Biochemist: Which surface does this minibinder cover on its target, a TerB family tellurite resistance protein from Rhodocytophaga?

The target sequence is: MSAYTLPALYEEYSEQRKLNITFEQFTFLLTSYPVLLIVSTDGKVDIKEWNYLKKRSDDLADLLLPQETDPELIGDLKSMLLNEFKYLLMNFDTWERKFMKTLKNYLKEKPELKHSILESIYLFASVSQGICEKEEVMIEHLRKELNIEESYE

The 91-residue binder starts as: MLTPEEFFEELVPEVKAYLRRLKKRLDASGGSAAQKAANAAELAAFRKEIDEKMKAYLDYLRSKGIPIDRKIRASVYRVRFLIFLYEIAFL

Predicted complex (target, then binder):
Amino acid sequence: MSAYTLPALYEEYSEQRKLNITFEQFTFLLTSYPVLLIVSTDGKVDIKEWNYLKKRSDDLADLLLPQETDPELIGDLKSMLLNEFKYLLMNFDTWERKFMKTLKNYLKEKPELKHSILESIYLFASVSQGICEKEEVMIEHLRKELNIEESYE
Amino acid sequence: MLTPEEFFEELVPEVKAYLRRLKKRLDASGGSAAQKAANAAELAAFRKEIDEKMKAYLDYLRSKGIPIDRKIRASVYRVRFLIFLYEIAFL
Repeated sequence: MSAYTLPALYEEYSEQRKLNITFEQFTFLLTSYPVLLIVSTDGKVDIKEWNYLKKRSDDLADLLLPQETDPELIGDLKSMLLNEFKYLLMNFDTWERKFMKTLKNYLKEKPELKHSILESIYLFASVSQGICEKEEVMIEHLRKELNIEESYE
Repeated sequence: MLTPEEFFEELVPEVKAYLRRLKKRLDASGGSAAQKAANAAELAAFRKEIDEKMKAYLDYLRSKGIPIDRKIRASVYRVRFLIFLYEIAFL
């Protein structure tokens, strides 16, 4: 029996990465993973794509941390998240199957989040100059893999 | 009336402030199941209110012949993404 559950992957990832990452922060990495797959389709991550990932991390820090939080602590959280994005981008062979199966199971339990996952993919496309053919193929693959039937429009 | 930039510059802080209040209530309860359920119900209502507010603004832009370009759509998706972040992080 496969135990591709969010708590199981969180424990495995945290232990292997030796991170003091919270469950909420890890859930953010899990739900960001489809975007990471799309940004990798042409073999590099350009500055606009990095700025998008930074913006996602900024929004998470704003929700998790009080407004008066020391800027150094805010910076530490953002740096950790970006480092984990870099790590995941460089280690698809280790993590892709686990992340995608876990995310699929998570979305089965919370099907209302499927539209949000799809919207995050197209938010990324909106900050770039458009969706190239390779990205469209990857997006269609992700929709099938995650059982997301909603269309973008 | 507000430009798209002004509209979202007002809306995003409002959404973040509301989500921070929900997080504060949840934290004060020690993450109780009862508070999670109450927050989920409030969040569902809030999502609908925010979606209706954005829809009304987009309808206004359409009535003025202003196209809904990628930048405006990205702003809509960002607002929805903030609510999504709360759902995945705390519920």

Structural biologist: A mostly helical surface with a few loop residues, mixing hydrophobic, polar and charged side chains. Every structure we discuss, and every gain, loss or lack of effect, is a computational estimate rather than a measurement.

Biochemist: Each candidate mutates the working design, meaning the best binder so far. What does L91Q do?

Structural biologist: L91 ends the binder in a loop. Its contacts are unknown, because the starting design cannot be placed reliably on the target. The modelled interaction is essentially unchanged and the placement stays uncertain, so the mutation is not kept.

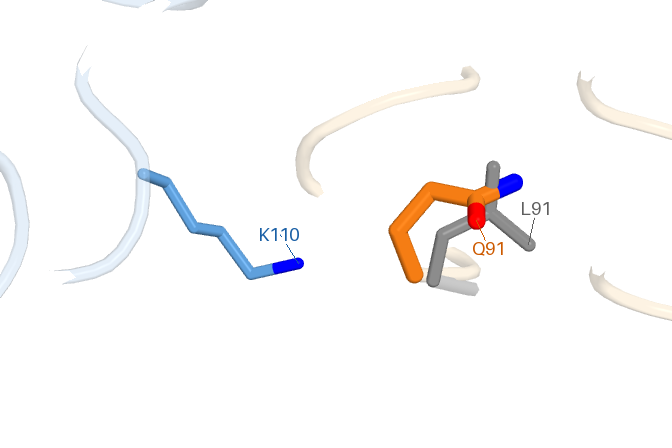
L91Q near target K110, with the old side chain gray, the new one orange and the target's residues blue. Throughout, dashed lines are the polar contacts of just the one model drawn; some don't hold up in repeat predictions, and the text doesn't count them.

Biochemist: What about I88V+A89R?

Structural biologist: Both sit in binder helix 3, with no partners I can assign. The pair is predicted to destabilize the complex and is dropped. There is still no dependable geometry to explain why.

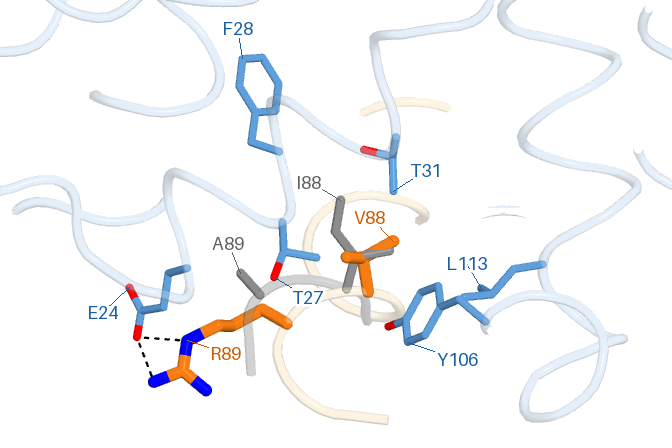
I88V+A89R with target E24, T27, F28, T31, Y106 and L113.

Biochemist: And L82E+L91F?

Structural biologist: These replace leucines in helix 3 and the terminal loop, whose contacts are undefined. The modelled interaction gets weaker, so the starting design stays. The docking remains uncertain, and I cannot blame either mutation individually.

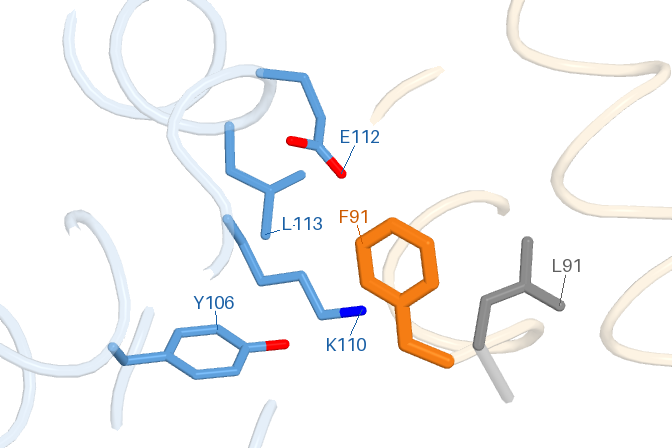
L91F with target Y106, K110, E112 and L113.

Biochemist: How does E9A+I50V fare?

Structural biologist: It shortens side chains in helices 1 and 2, again without known partners. The prediction is about the same, no trustworthy arrangement emerges, and neither mutation is retained.

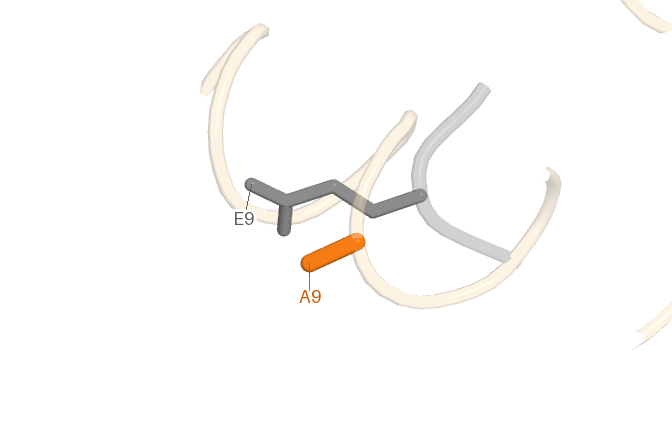
E9A, with no target residue near enough to draw.

Biochemist: What happens with R78H?

Structural biologist: R78 is in helix 3, its contacts likewise unresolved. Histidine is predicted to stabilize the complex greatly, and this becomes the working design. The binder now has a well-defined placement, with H78 resting against target K55 and hydrogen-bonding to target D59. Plausibly, a compact, mostly neutral ring can reach the aspartate without pushing a positive charge toward the lysine.

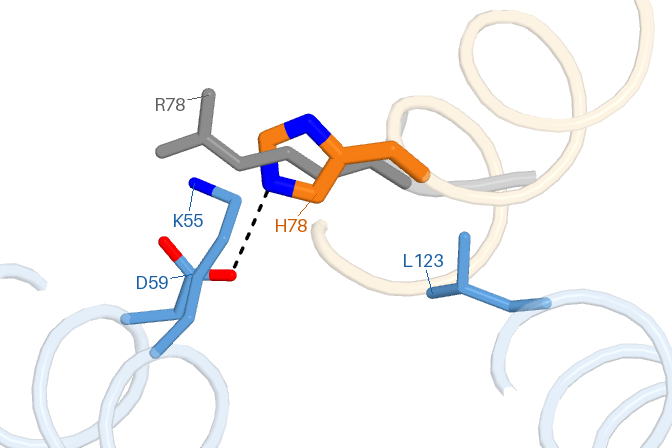
R78H with target K55, D59 and L123.

Biochemist: On that background, what does L82N do?

Structural biologist: L82, in helix 3, lies against target D59. The modelled interaction gets much weaker, and leucine stays. With asparagine the binder's placement becomes uncertain again, suggesting that leucine's nonpolar bulk helps seat the helix even beside a charged residue.

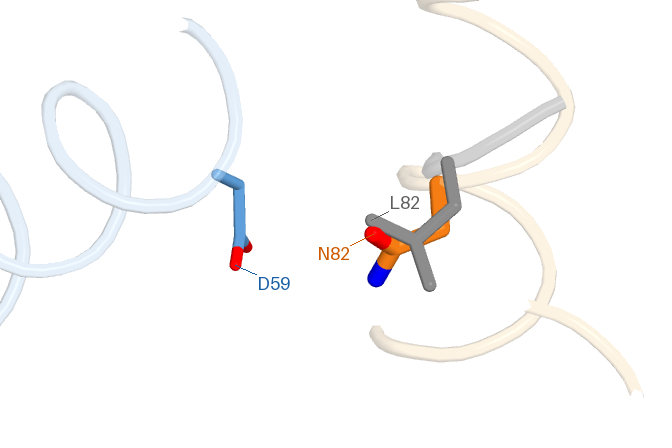
L82N with target D59.

Biochemist: And Y86E, a turn along that helix?

Structural biologist: Y86 only grazes target L63. Glutamate is predicted to destabilize the complex and is not kept. E86 brushes target L64, while binder K16 and I88 gain contacts with target L63 and F28, respectively. A carboxylate probably suits this leucine patch poorly, despite the added packing elsewhere.

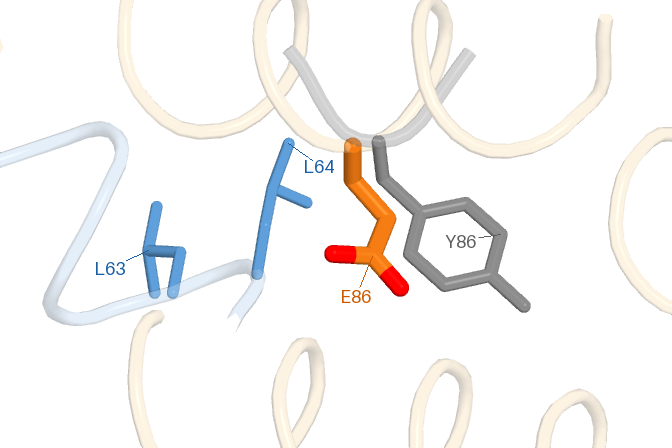
Y86E with target L63 and L64.

Biochemist: What comes of F81Y+A89L?

Structural biologist: In helix 3, F81 contacts target R56, S120 and L123, and A89 contacts target E24. The modelled interaction gets stronger, so both mutations join the working design. Y81 preserves the ring's packing and adds a hydrogen bond to R56, while L89 reaches target T27 and L60 as well as E24. Elsewhere, binder I88 gains target L113, binder F84 loses target T31, and binder E87 approaches the similarly charged target E112. The new hydrogen bond and fuller packing could both help, but their contributions cannot be separated.

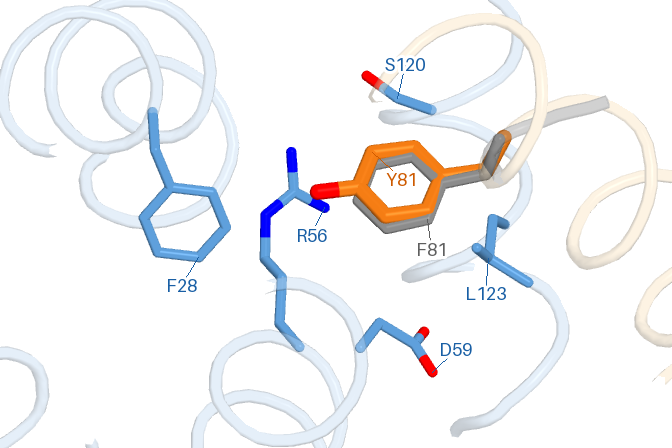
F81Y with target F28, R56, D59, S120 and L123.

Biochemist: What about E49Q+L91Q?

Structural biologist: E49, in helix 2, has no consistent partner, and L91 just brushes target K110. Together the mutations are predicted to stabilize the complex, and both carry forward. Neither glutamine adds a contact itself. However, binder R70 gains a hydrogen bond to the backbone of target S128, and binder Y86 and F90 settle against target L63. Binder E87 no longer sits near target E112, while binder L19 and I88 lose target L63 and L113, respectively. The benefit looks indirect. L91Q alone is neutral in the starting design, but that different background does not justify crediting E49Q.

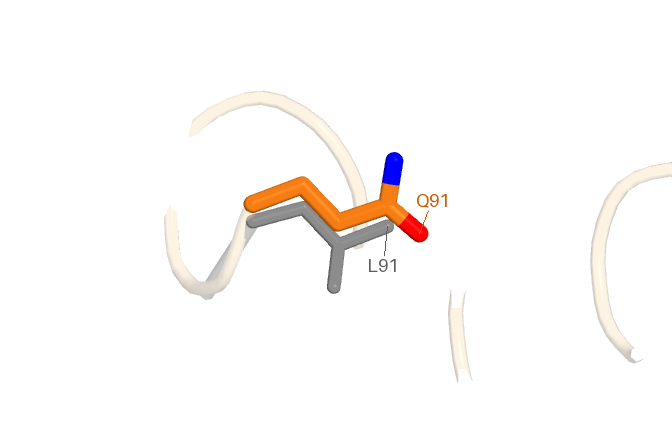
L91Q, with no target residue within drawing range.

Biochemist: How about A34E+R62K?

Structural biologist: Neither helix 2 residue touches the target consistently. Predicted stability hardly moves, and the working design stands. The replacements also lack lasting contacts, although binder R70 loses its hydrogen bond to target S128.

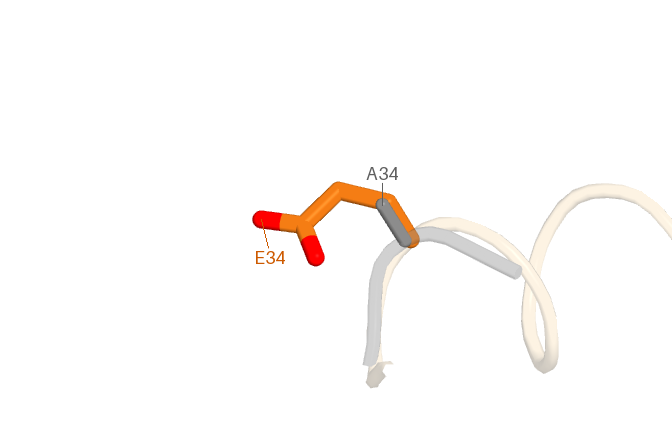
A34E, with no target residue close enough to show.

Biochemist: And Y18R?

Structural biologist: Y18, in helix 1, has no regular target partner. The modelled interaction stays about level, so tyrosine remains. Arginine finds no partner either, which may explain the indifference.

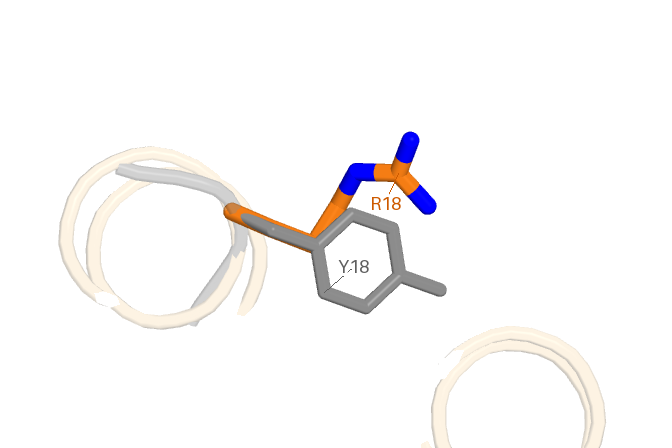
Y18R, with no target residue near enough to include.

Biochemist: What does D51R+A56N give?

Structural biologist: Both original residues are in helix 2, without persistent target contacts. This candidate is predicted to destabilize the complex and is set aside. R51 just reaches target E119, and N56 has no steady partner. Those contacts don't explain the loss.

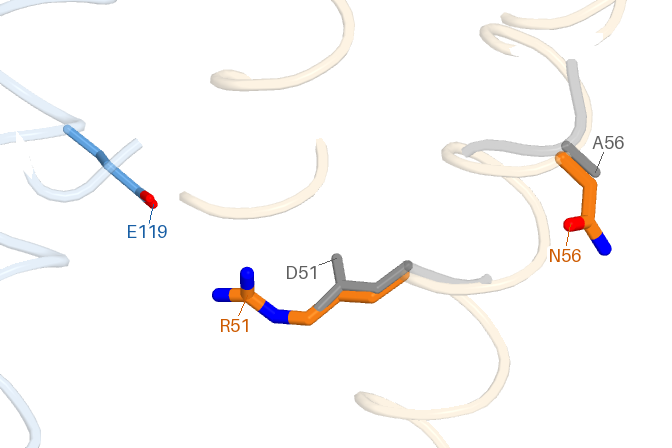
D51R+A56N with target E119.

Biochemist: What about R70L+R80N, in helix 3?

Structural biologist: R70 hydrogen-bonds to the backbone of target S126 and S128 and lies against S126 and Q129. R80 forms a salt bridge with target E119. The modelled interaction gets far weaker, so both arginines stay. L70 merely skims target S126 and G130, and N80 scarcely reaches E119. Binder A74, Y77 and H78 also lose packing against target S126, E119 and L123, respectively, though I88 regains target L113. Leucine's side chain cannot donate hydrogen bonds and asparagine cannot form a salt bridge, so either or both may be responsible.

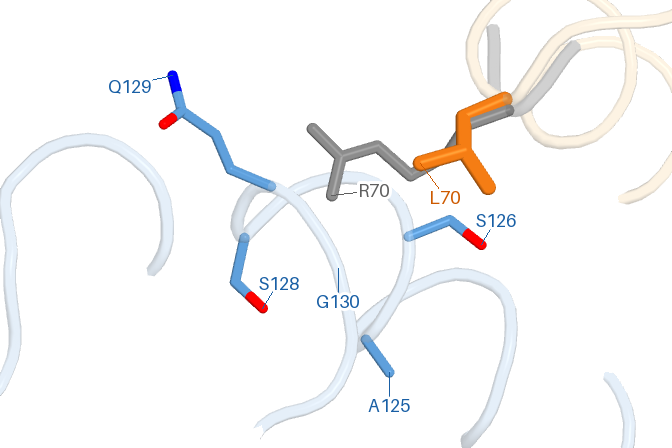
R70L with target A125, S126, S128, Q129 and G130.

Biochemist: And R20E+Y77E?

Structural biologist: R20, in helix 1, hydrogen-bonds to the backbone of target D62 and contacts D62 and Q67. Y77, in helix 3, spreads across target E119, Y122 and L123. The pair is predicted to destabilize the complex severely and is discarded. The binder can no longer be placed reliably. I suspect lost packing and repulsion from target D62 and E119, without knowing which mutation matters more.

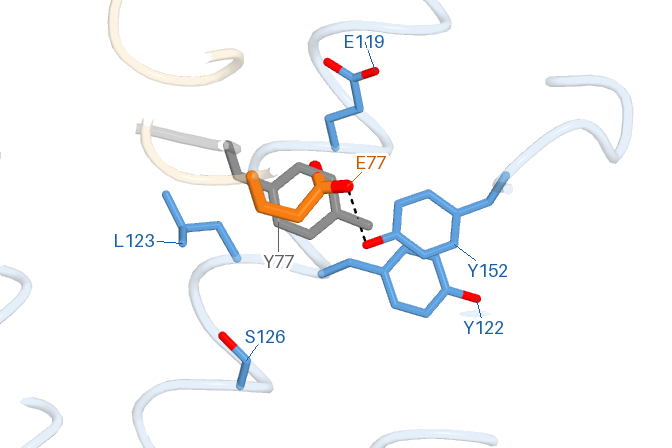
Y77E with target E119, Y122, L123 and S126.

Biochemist: What does D51R do by itself?

Structural biologist: D51 has no lasting target contact, yet the modelled interaction gets much weaker, and aspartate stays. R51 finds no steady partner, while binder I88 trades target T27 for L113. The charge reversal might disturb the binder itself, but the contacts explain neither the size of the loss nor why it is milder alongside A56N.

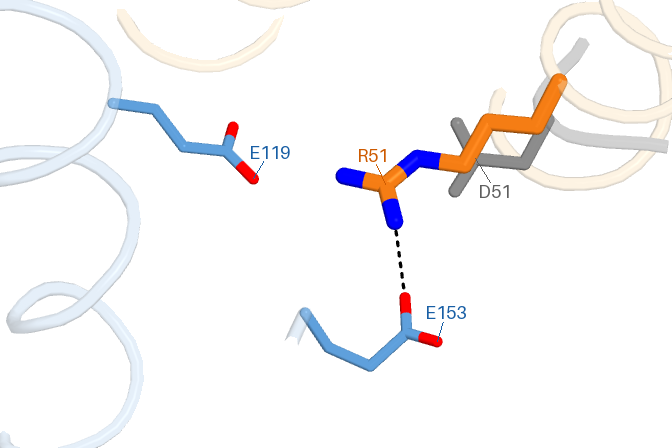
D51R with target E119 and E153.

Biochemist: How does L82Y compare?

Structural biologist: L82 still rests on target D59. Tyrosine is predicted to destabilize the complex and is not adopted. Y82 keeps that contact, but binder K16 loses its salt bridge to D59. Binder R20 exchanges its backbone hydrogen bond to target D62 for a salt bridge, and binder R70 loses target Q129. Taken with L82N, this suggests the position favors leucine's particular size and nonpolar shape.

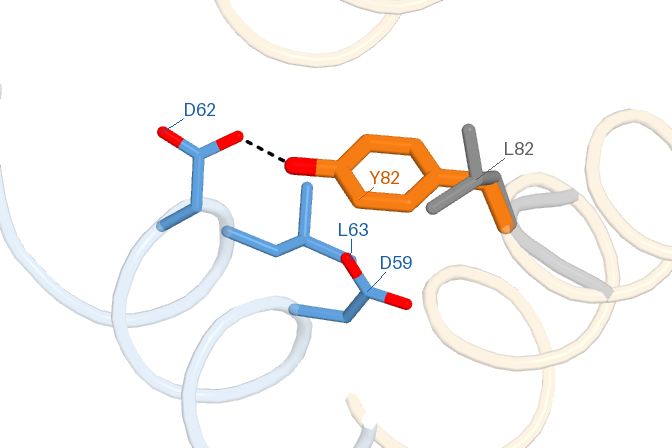
L82Y with target D59, D62 and L63.

Biochemist: What happens with Y77I+I88T?

Structural biologist: Y77 covers target E119, Y122 and L123, and I88 sits against target T27 and T31. The modelled interaction gets far weaker, so neither mutation is kept. Of those partners, I77 retains only L123 and T88 only T31. Contacts shift elsewhere too: binder L19 gains target L63, for example, while binder K23 and A74 lose target L64 and S126. Both smaller side chains cover less surface, which probably contributes, but neither is tested alone.

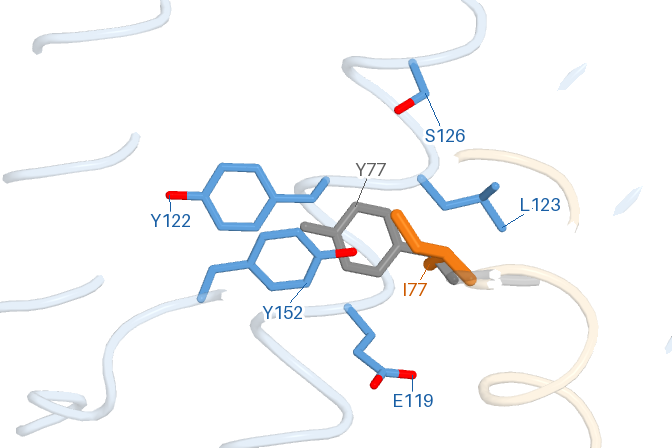
Y77I with target E119, Y122, L123 and S126.

Biochemist: And Y86W?

Structural biologist: Y86 now nestles against target L63. Tryptophan is predicted to destabilize the complex, so tyrosine stays. W86 only grazes L63, binder L19 picks up that leucine, and binder K23 loses target L64. Since glutamate also fares worse here, fit seems to matter more than simply adding hydrophobic area.

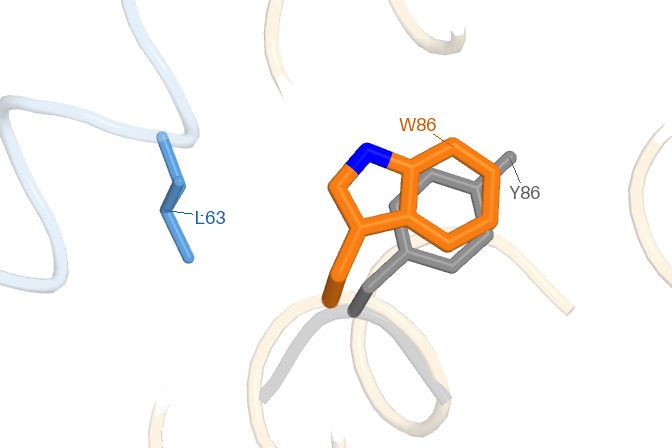
Y86W with target L63.

Biochemist: Which design comes out best overall?

Structural biologist: The one carrying E49Q+R78H+F81Y+A89L+L91Q. Its modelled interaction is far stronger than the starting design's, and its interface is predicted with confidence.

Its sequence is: MLTPEEFFEELVPEVKAYLRRLKKRLDASGGSAAQKAANAAELAAFRKQIDEKMKAYLDYLRSKGIPIDRKIRASVYHVRYLIFLYEILFQ

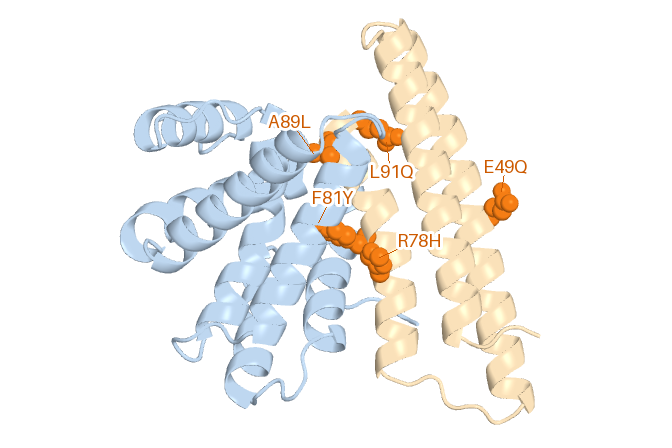
The whole final complex, with the target pale blue, the binder pale orange and side chains that differ from the start as orange spheres.

Biochemist: So what does this target want from a binder?

Structural biologist: The predictions favor an interface carried by helix 3, with a hydrophobic stretch toward its end. Binder F84 meets target L113, S116 and I117, while L85, Y86, I88, L89 and F90 cover the patch around target F28, T31, L60, L63 and L64. Binder Y77 and Y81 lay aromatic rings against target L123, with Y81 also hydrogen-bonding to target R56. Beside target D59, the favored residues are leucine at 82 and histidine at 78, the clearest single predicted gain.

Around that core, the predictions favor basic side chains: binder R70 for the backbone of target S126 and S128, binder R80 for target E119, and K16 and R20 of binder helix 1 for the region of target D59 and D62. Several of these preferences rest only on contacts or paired mutations.

The predictions disfavor asparagine or tyrosine at 82, glutamate or tryptophan at 86, and paired mutations that remove interface arginines or shrink positions 77 and 88. They also disfavor arginine at 51, even though that position has no steady contact with the target.